The starting design is a 63-residue minibinder that lays its first two helices against a largely helical surface of its target, a DMP19 C-terminal domain-containing DNA mimic protein from Flavobacterium. All structures and effects here come from computer prediction, without experimental confirmation.

Target sequence: MNFIEKTLNNLCDMTADDVVQSMAKIYNEPIDRNKLLEYPQFIRDIIFLIDFDTEMNMQGDVLQNSIKEHVPNIITALGNIEANNESKILQEIYKRFQQNPDDEMIDKLYAKMYLYTDFDIWLLLDIYVEKQMKEYILKSNNENK

Starting binder: GRREQVRAVQRLAEEFIEKDGRTEEEARYAAFEARMERLRTGATGVPFADYLREFLARYLAEH

Modelled complex:
Amino acid sequence: MNFIEKTLNNLCDMTADDVVQSMAKIYNEPIDRNKLLEYPQFIRDIIFLIDFDTEMNMQGDVLQNSIKEHVPNIITALGNIEANNESKILQEIYKRFQQNPDDEMIDKLYAKMYLYTDFDIWLLLDIYVEKQMKEYILKSNNENK
Amino acid sequence: GRREQVRAVQRLAEEFIEKDGRTEEEARYAAFEARMERLRTGATGVPFADYLREFLARYLAEH
Repeated sequence: MNFIEKTLNNLCDMTADDVVQSMAKIYNEPIDRNKLLEYPQFIRDIIFLIDFDTEMNMQGDVLQNSIKEHVPNIITALGNIEANNESKILQEIYKRFQQNPDDEMIDKLYAKMYLYTDFDIWLLLDIYVEKQMKEYILKSNNENK
Repeated sequence: GRREQVRAVQRLAEEFIEKDGRTEEEARYAAFEARMERLRTGATGVPFADYLREFLARYLAEH
């Protein structure tokens, strides 16, 4: 049983922050990002937002390595947590990159998303995950009745 | 600004991998943990690269 399955089996004893923290194990127990389709959407959203945060802090963009093929999933995750401005900015970055990787506006657009502002991605994610895990638990309980 | 902070983080990651014998995956994990600790402890007034330097020193001593 992998770390995702263990987390899903233990949700009743976990906070949203516990669930988010447990998904960082993706770096210790790698799972092909394309295989995440087998899991609930909120699990995928957590992992792609961890990828987003990590690459932005370490590389300054999400376009330099294999993560770039998952940028549409990051955009979706940002929208799902209601980080709509960040989602729109990343959509524009991705569009410009596909047209011209050397587009000078890309760096300026990234600076608007820089994580030193008032934007708190983790607060938004925790709120989203709390709702999603409660709904998941309720569905699981109803299916067992 | 932004570019200077990113380059500082990249240098720390490169040293962690090349000098301390760690992997890119472990560097990503450590950076995530450092970022979450910085937020939880309210140390967001400290630039992330400076925080990460101190965090990695503790991380290496413990692991």

On the binder's first helix, Arg2 and Arg3 form salt bridges with target Asp107, while Val6, Val9 and Gln10 meet the target's Met58 to Gly60 stretch. On the second, Arg28, Arg35 and Arg40 pair with target Glu55, Asp53 and Asp17 respectively, and Phe32 nestles against target Ala24, Ile50 and Trp122. Every mutation below is in the binder, and each variant is compared with the best so far, the working design.

The first variant is p.Val6Ile + p.Met36Arg. Val6 rests against target Gln59 and Gly60, and Met36 against target Trp122. The predicted effect is to strengthen binding, and this becomes the working design. Ile6 keeps the same neighbours, while Arg36 forms a salt bridge with target Asp17. Another positive charge plausibly suits this acidic surface, though either mutation could be responsible.

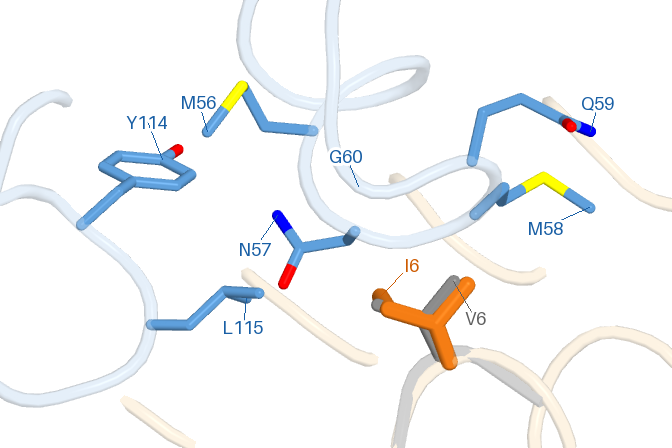
Position 6 in p.Val6Ile beside target Gln59 and Gly60, with the old side chain gray, the new one orange and target residues blue. Only one of the repeated predictions is pictured each time, with dashes for its possible hydrogen bonds; a bond that most other predictions lack is treated as absent in the text.

Next, p.Ala27Phe replaces a second-helix alanine that grazes target Met58. In modelled binding, it underperforms the working design. Phe27 does reach Met58, but binder Ala31 loses that contact and Gln10 loses its hydrogen bond to target Gln59. The ring may crowd an already occupied spot.

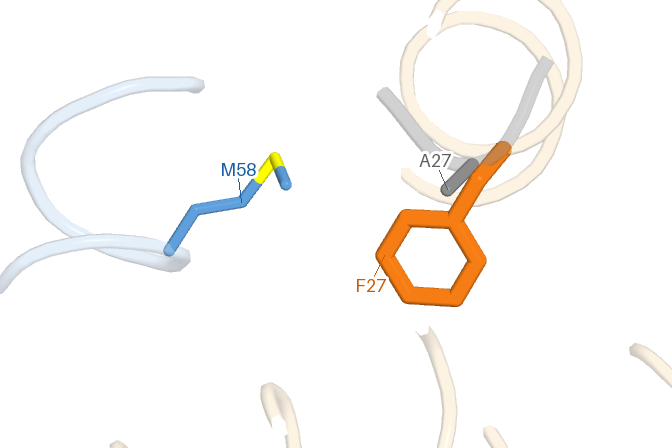
The p.Ala27Phe mutation near target Met58.

The mutation p.Ile6Arg puts a charge where isoleucine meets target Gln59 and Gly60. It is predicted to be highly detrimental to binding. Arg6 keeps only Gly60, and binder Arg2 loses its links to target Gly60, Asp107 and Tyr110. A long, charged side chain seems to unseat this end of the helix.

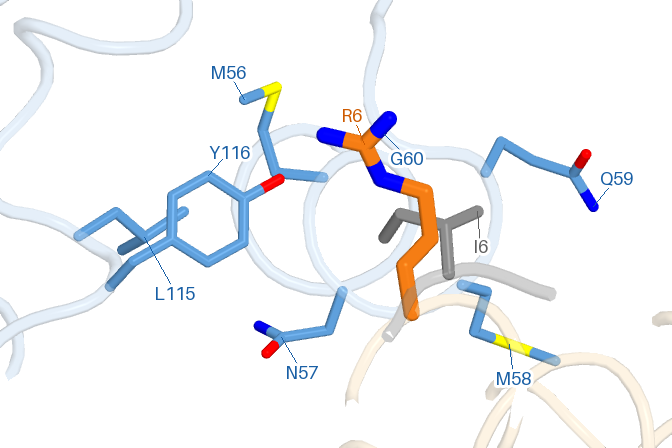
The p.Ile6Arg mutation with target Gln59, Gly60 and Tyr116.

With p.Glu25Ser, a second-helix glutamate that skims target Tyr27 is shortened. Computed affinity decreases. The serine remains marginal, but the pose shifts: the first helix gains contacts with target Asn57 and Tyr116, while Arg2 loses its hold on Gly60, Asp107 and Tyr110. The local contacts do not explain this movement.

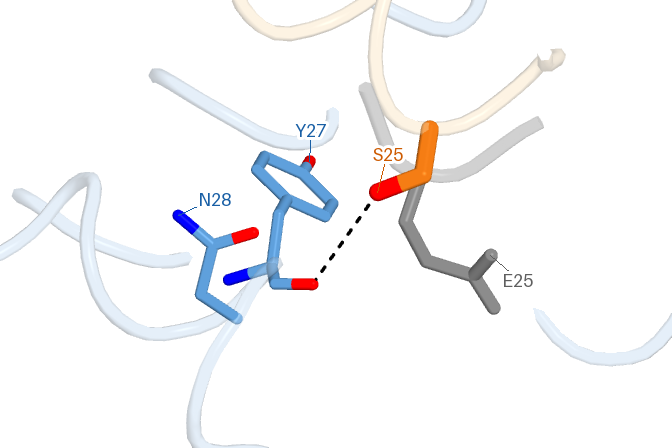
The p.Glu25Ser mutation near target Tyr27 and Asn28.

In p.Ile6Arg + p.Arg40Ser, the isoleucine beside target Gln59 and Gly60 changes along with an arginine that now only brushes target Asp17. This variant seems, by prediction, to bind far less strongly. Arg6 retains only Gln59, Ser40 has no lasting partner, and binder Gln10 loses its hydrogen bond. Arg6 was costly alone, so it may account for the drop.

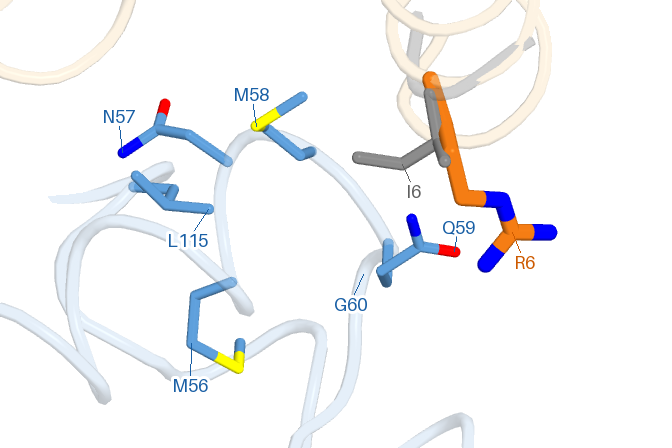
The p.Ile6Arg mutation with target Met58, Gln59 and Gly60.

The variant p.Gln10Lys + p.Arg28His alters the hydrogen-bond partner of target Gln59 and the arginine that pairs with target Glu55 while lying along Tyr27, Thr54 and Met58. It is expected to bind much less avidly. No reliable arrangement of the complex emerges. Histidine is shorter than arginine and mostly uncharged, a possible cause that cannot be separated from Lys10.

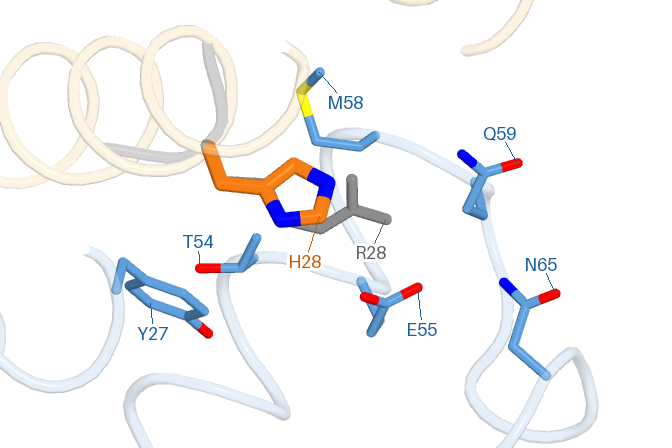
The p.Arg28His mutation among target Tyr27, Thr54, Glu55 and Met58.

The pair p.Thr44Lys + p.Pro47Ser changes loop residues that have no consistent contact with the target. It strengthens predicted binding, and both mutations join the working design. Lys44 just reaches target Asp118, Ser47 stays clear, and binder Arg2 gains a hydrogen bond to target Tyr116. Charge attraction or a more relaxed loop might help, but the contacts explain little.

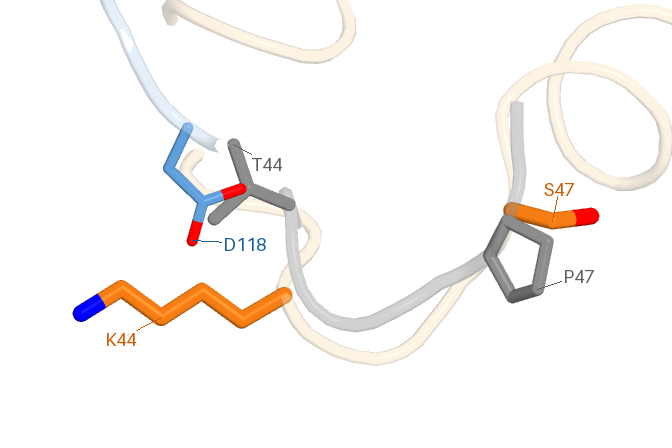
The p.Thr44Lys and p.Pro47Ser mutations, with target Asp118.

Then comes p.Ile6Tyr + p.Ala31Ser. Ile6 now touches target Asn57, Gln59 and Gly60, and Ala31 sits against target Met58. Modelled binding falls short of the working design. Tyr6 gives up Asn57, Ser31 keeps Met58, and the hydrogen bonds from binder Arg2 to target Tyr116 and from Gln10 to target Gln59 disappear. The bulky ring or a hydroxyl beside methionine could be at fault.

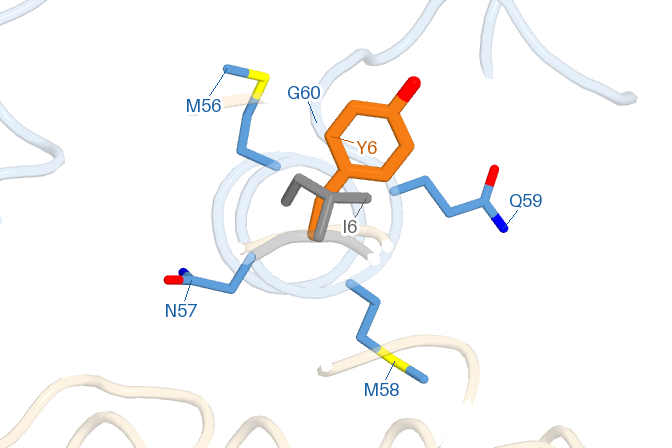
The p.Ile6Tyr mutation beside target Asn57, Gln59 and Gly60.

In p.Ile6Met + p.Arg35Leu, the same isoleucine changes with an arginine that pairs with target Asp53 and hydrogen-bonds to the backbone of target Leu115. The combination is predicted to be severely detrimental. The binder's placement becomes uncertain. Leucine can make neither polar interaction, which is a likely cost, although Met6 may contribute.

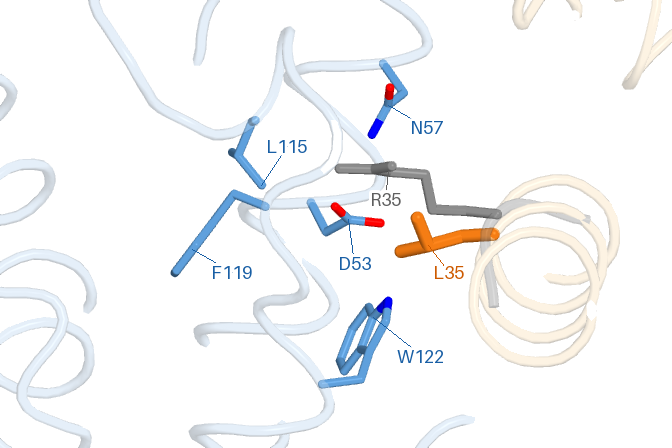
The p.Arg35Leu variant laid onto the earlier design's pose, with target Asp53, Leu115 and Trp122.

The variant p.Arg28Met + p.Ser47Ala replaces the partner of target Glu55 and a loop serine away from the interface. Computed affinity decreases sharply. Met28 still lies against target Tyr27 and Thr54, but loses the salt bridge and Met58, and binder Tyr29 and Ala31 also shed contacts. Since Ala47 stays clear of the target, the missing charge is the likelier cause.

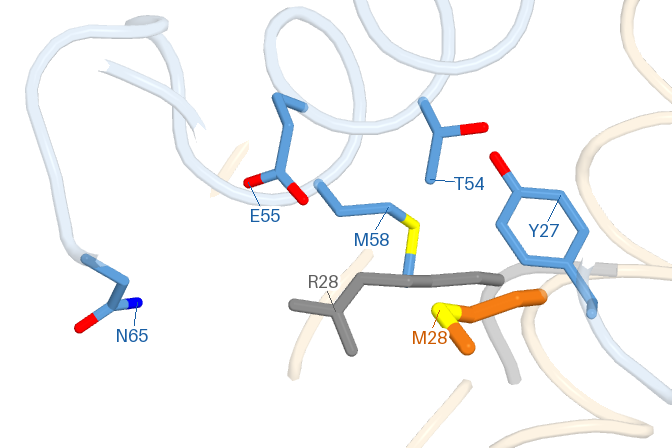
The p.Arg28Met mutation among target Tyr27, Thr54, Glu55 and Met58.

Two aromatics change in p.Phe32Ile + p.Phe48Gly: Phe32 meets target Ala24, Ile50 and Trp122, and Phe48, on the third helix, meets target Asn57. Predicted binding appears far weaker. The model cannot settle on a trustworthy complex. Isoleucine may underfill the hydrophobic patch, and glycine may destabilize the binder's helix.

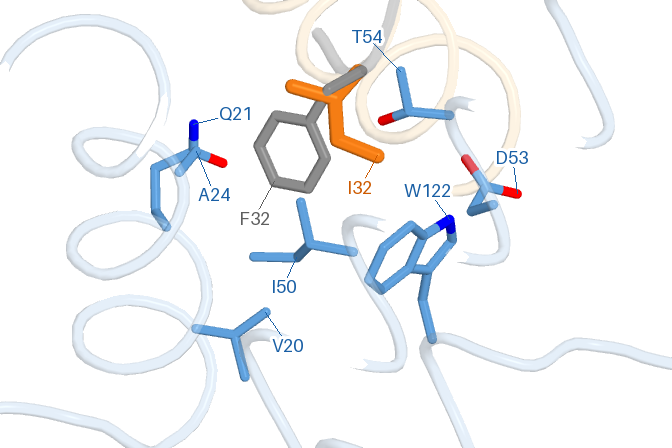
The p.Phe32Ile mutation facing target Ala24, Ile50 and Trp122.

The pair p.Ala27Leu + p.Lys44Arg changes residues at the fringes of target Met58 and Asp118 respectively. This binder is expected to bind less avidly. Arg44 finds no stable partner, and Leu27 reaches Met58 while binder Arg28 and Ala31 lose it. The resemblance to Phe27 suggests that bulk here displaces existing contacts.

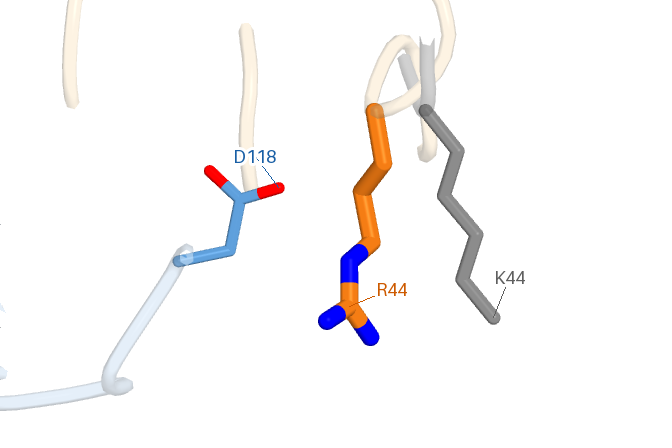
The p.Lys44Arg mutation and target Asp118.

In p.Val9Leu + p.Phe48Thr, the original residues lean on target Met58 and Asn57 respectively. The predicted effect is to weaken binding greatly. Leu9 moves to Asn57, Thr48 scarcely reaches it, and binder Ile6 and Gln10 let go of target Gln59. Both variants lacking Phe48 fare badly, hinting that it supports the first helix, but neither isolates it.

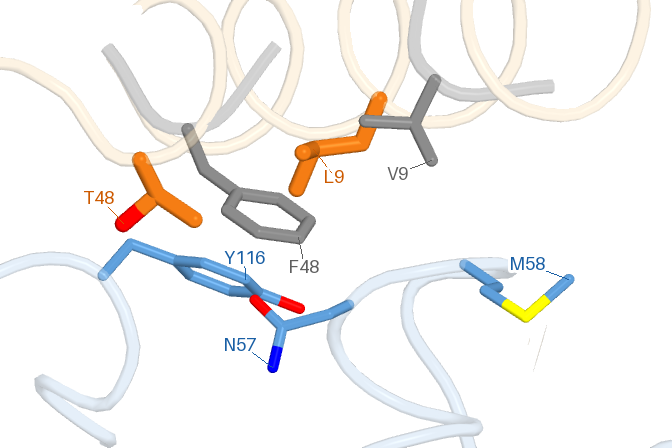
The p.Val9Leu and p.Phe48Thr mutations around target Asn57 and Met58.

The single mutation p.Leu39Tyr acts late in the second helix, where leucine only loosely approaches target Asp118, Phe119, Asp120 and Trp122. It outperforms the working design in modelled binding and is carried forward. Tyr39 lies against target Asp120, Trp122 and Leu123 and hydrogen-bonds to Asp126. A ring tipped with a hydroxyl seems to suit this hydrophobic patch with an acidic rim, even though binder Gln10 loses its bond to target Gln59.

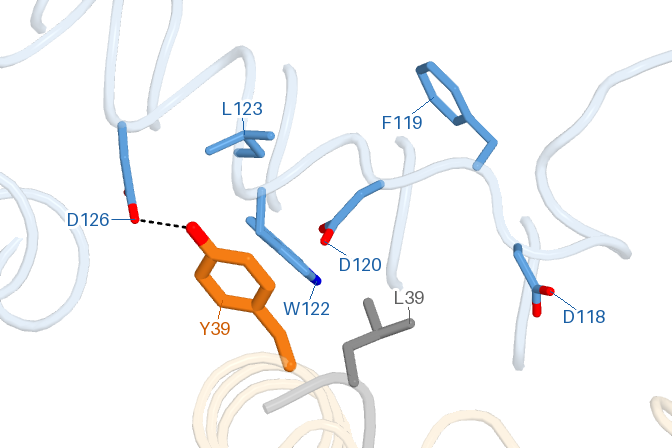
The p.Leu39Tyr mutation with target Asp120, Trp122, Leu123 and Asp126.

The variant p.Ala13Leu + p.Glu25Ser changes residues lightly touching target Met58 and Tyr27 respectively. It is predicted to be strongly detrimental. Leu13 presses against target Asn57 and Met58 and Ser25 against Tyr27, but binder Ile6, Val9 and Tyr29 each lose a partner. Extra bulk beside Met58 may again be disturbing the fit.

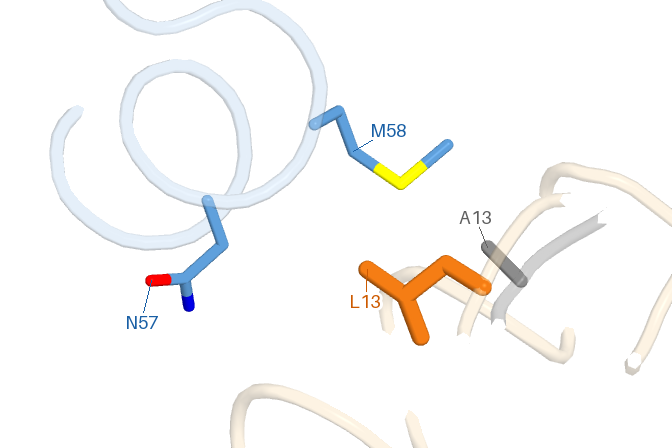
The p.Ala13Leu mutation beside target Asn57 and Met58.

With p.Val9Ile, the valine against target Met58 grows by a methyl group. Computed affinity is maintained, and the working design stays unchanged. Ile9 keeps Met58 and adds target Asn57, which binder Arg35 loses, so the changes may cancel out.

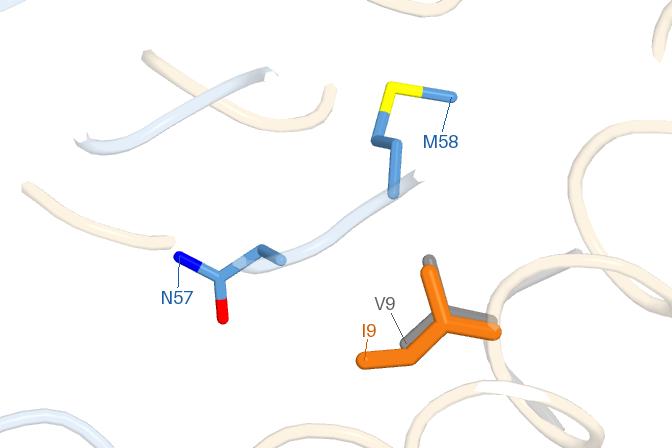
The p.Val9Ile mutation beside target Asn57 and Met58.

The mutation p.Glu25Ser returns alone on the current working design, where the glutamate still skims target Tyr27. It seems to bind about as strongly in the prediction, and is not adopted. The serine is just as peripheral. Its earlier cost apparently depended on the background, and this result points to Leu13 as the main problem when the two were paired.

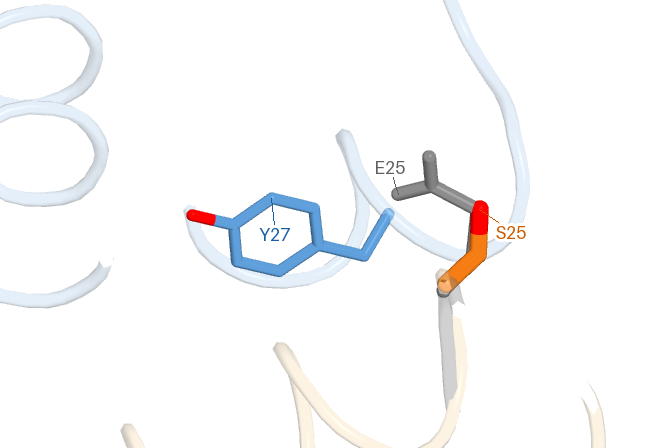
The p.Glu25Ser mutation near target Tyr27.

The combination p.Val9Ile + p.Glu25Ser revisits the residues beside target Met58 and Tyr27. It is expected to bind about as avidly as the working design, which is retained. Ile9 again spans target Asn57 and Met58, Ser25 stays at the edge, and binder Arg2 gains a contact with target Gly60. Together they appear as neutral as they were apart.

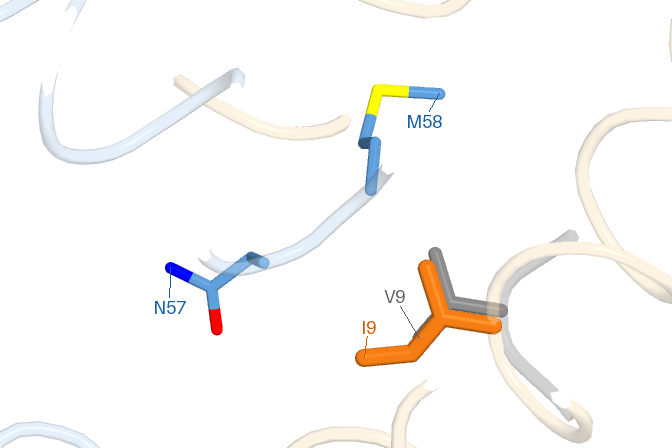
The p.Val9Ile mutation with target Asn57 and Met58.

The best design overall is p.Val6Ile + p.Met36Arg + p.Leu39Tyr + p.Thr44Lys + p.Pro47Ser. Its interface is modelled with confidence, and its predicted binding is far better than that of the starting design.

Final binder: GRREQIRAVQRLAEEFIEKDGRTEEEARYAAFEARRERYRTGAKGVSFADYLREFLARYLAEH

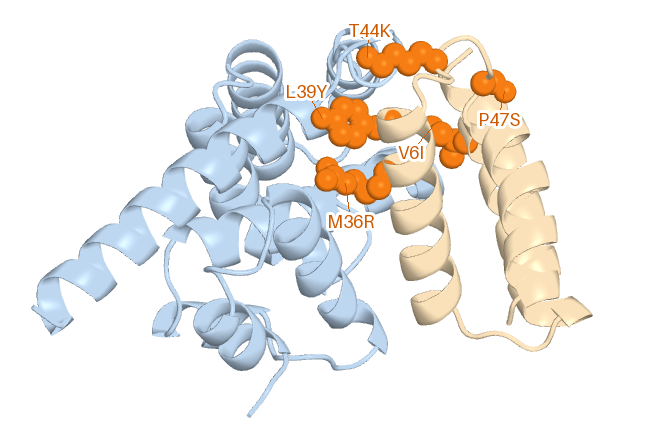
The whole final complex, with the target pale blue, the binder pale orange and side chains that differ from the start as orange spheres.

For this target, the predictions favor arginines facing its acidic residues. Binder Arg2 and Arg3 meet target Asp107, Arg28 meets Glu55, Arg35 meets Asp53, Arg36 meets Asp17 and Asp126, and Arg40 meets Asp17. They also favor aromatics around target Trp122, with phenylalanine at binder position 32 and tyrosine at 39, the only gain traced to a single mutation.

Around target Asn57 to Gly60, they favor a compact fit: isoleucine at binder position 6, valine or isoleucine at 9, and alanine at 13, 27 and 31, with Phe48 alongside. The changes to avoid are arginine at 6 and added bulk beside target Met58. Replacing binder Arg28, Phe32, Arg35 or Phe48 also looks risky, although each was tested only alongside another mutation.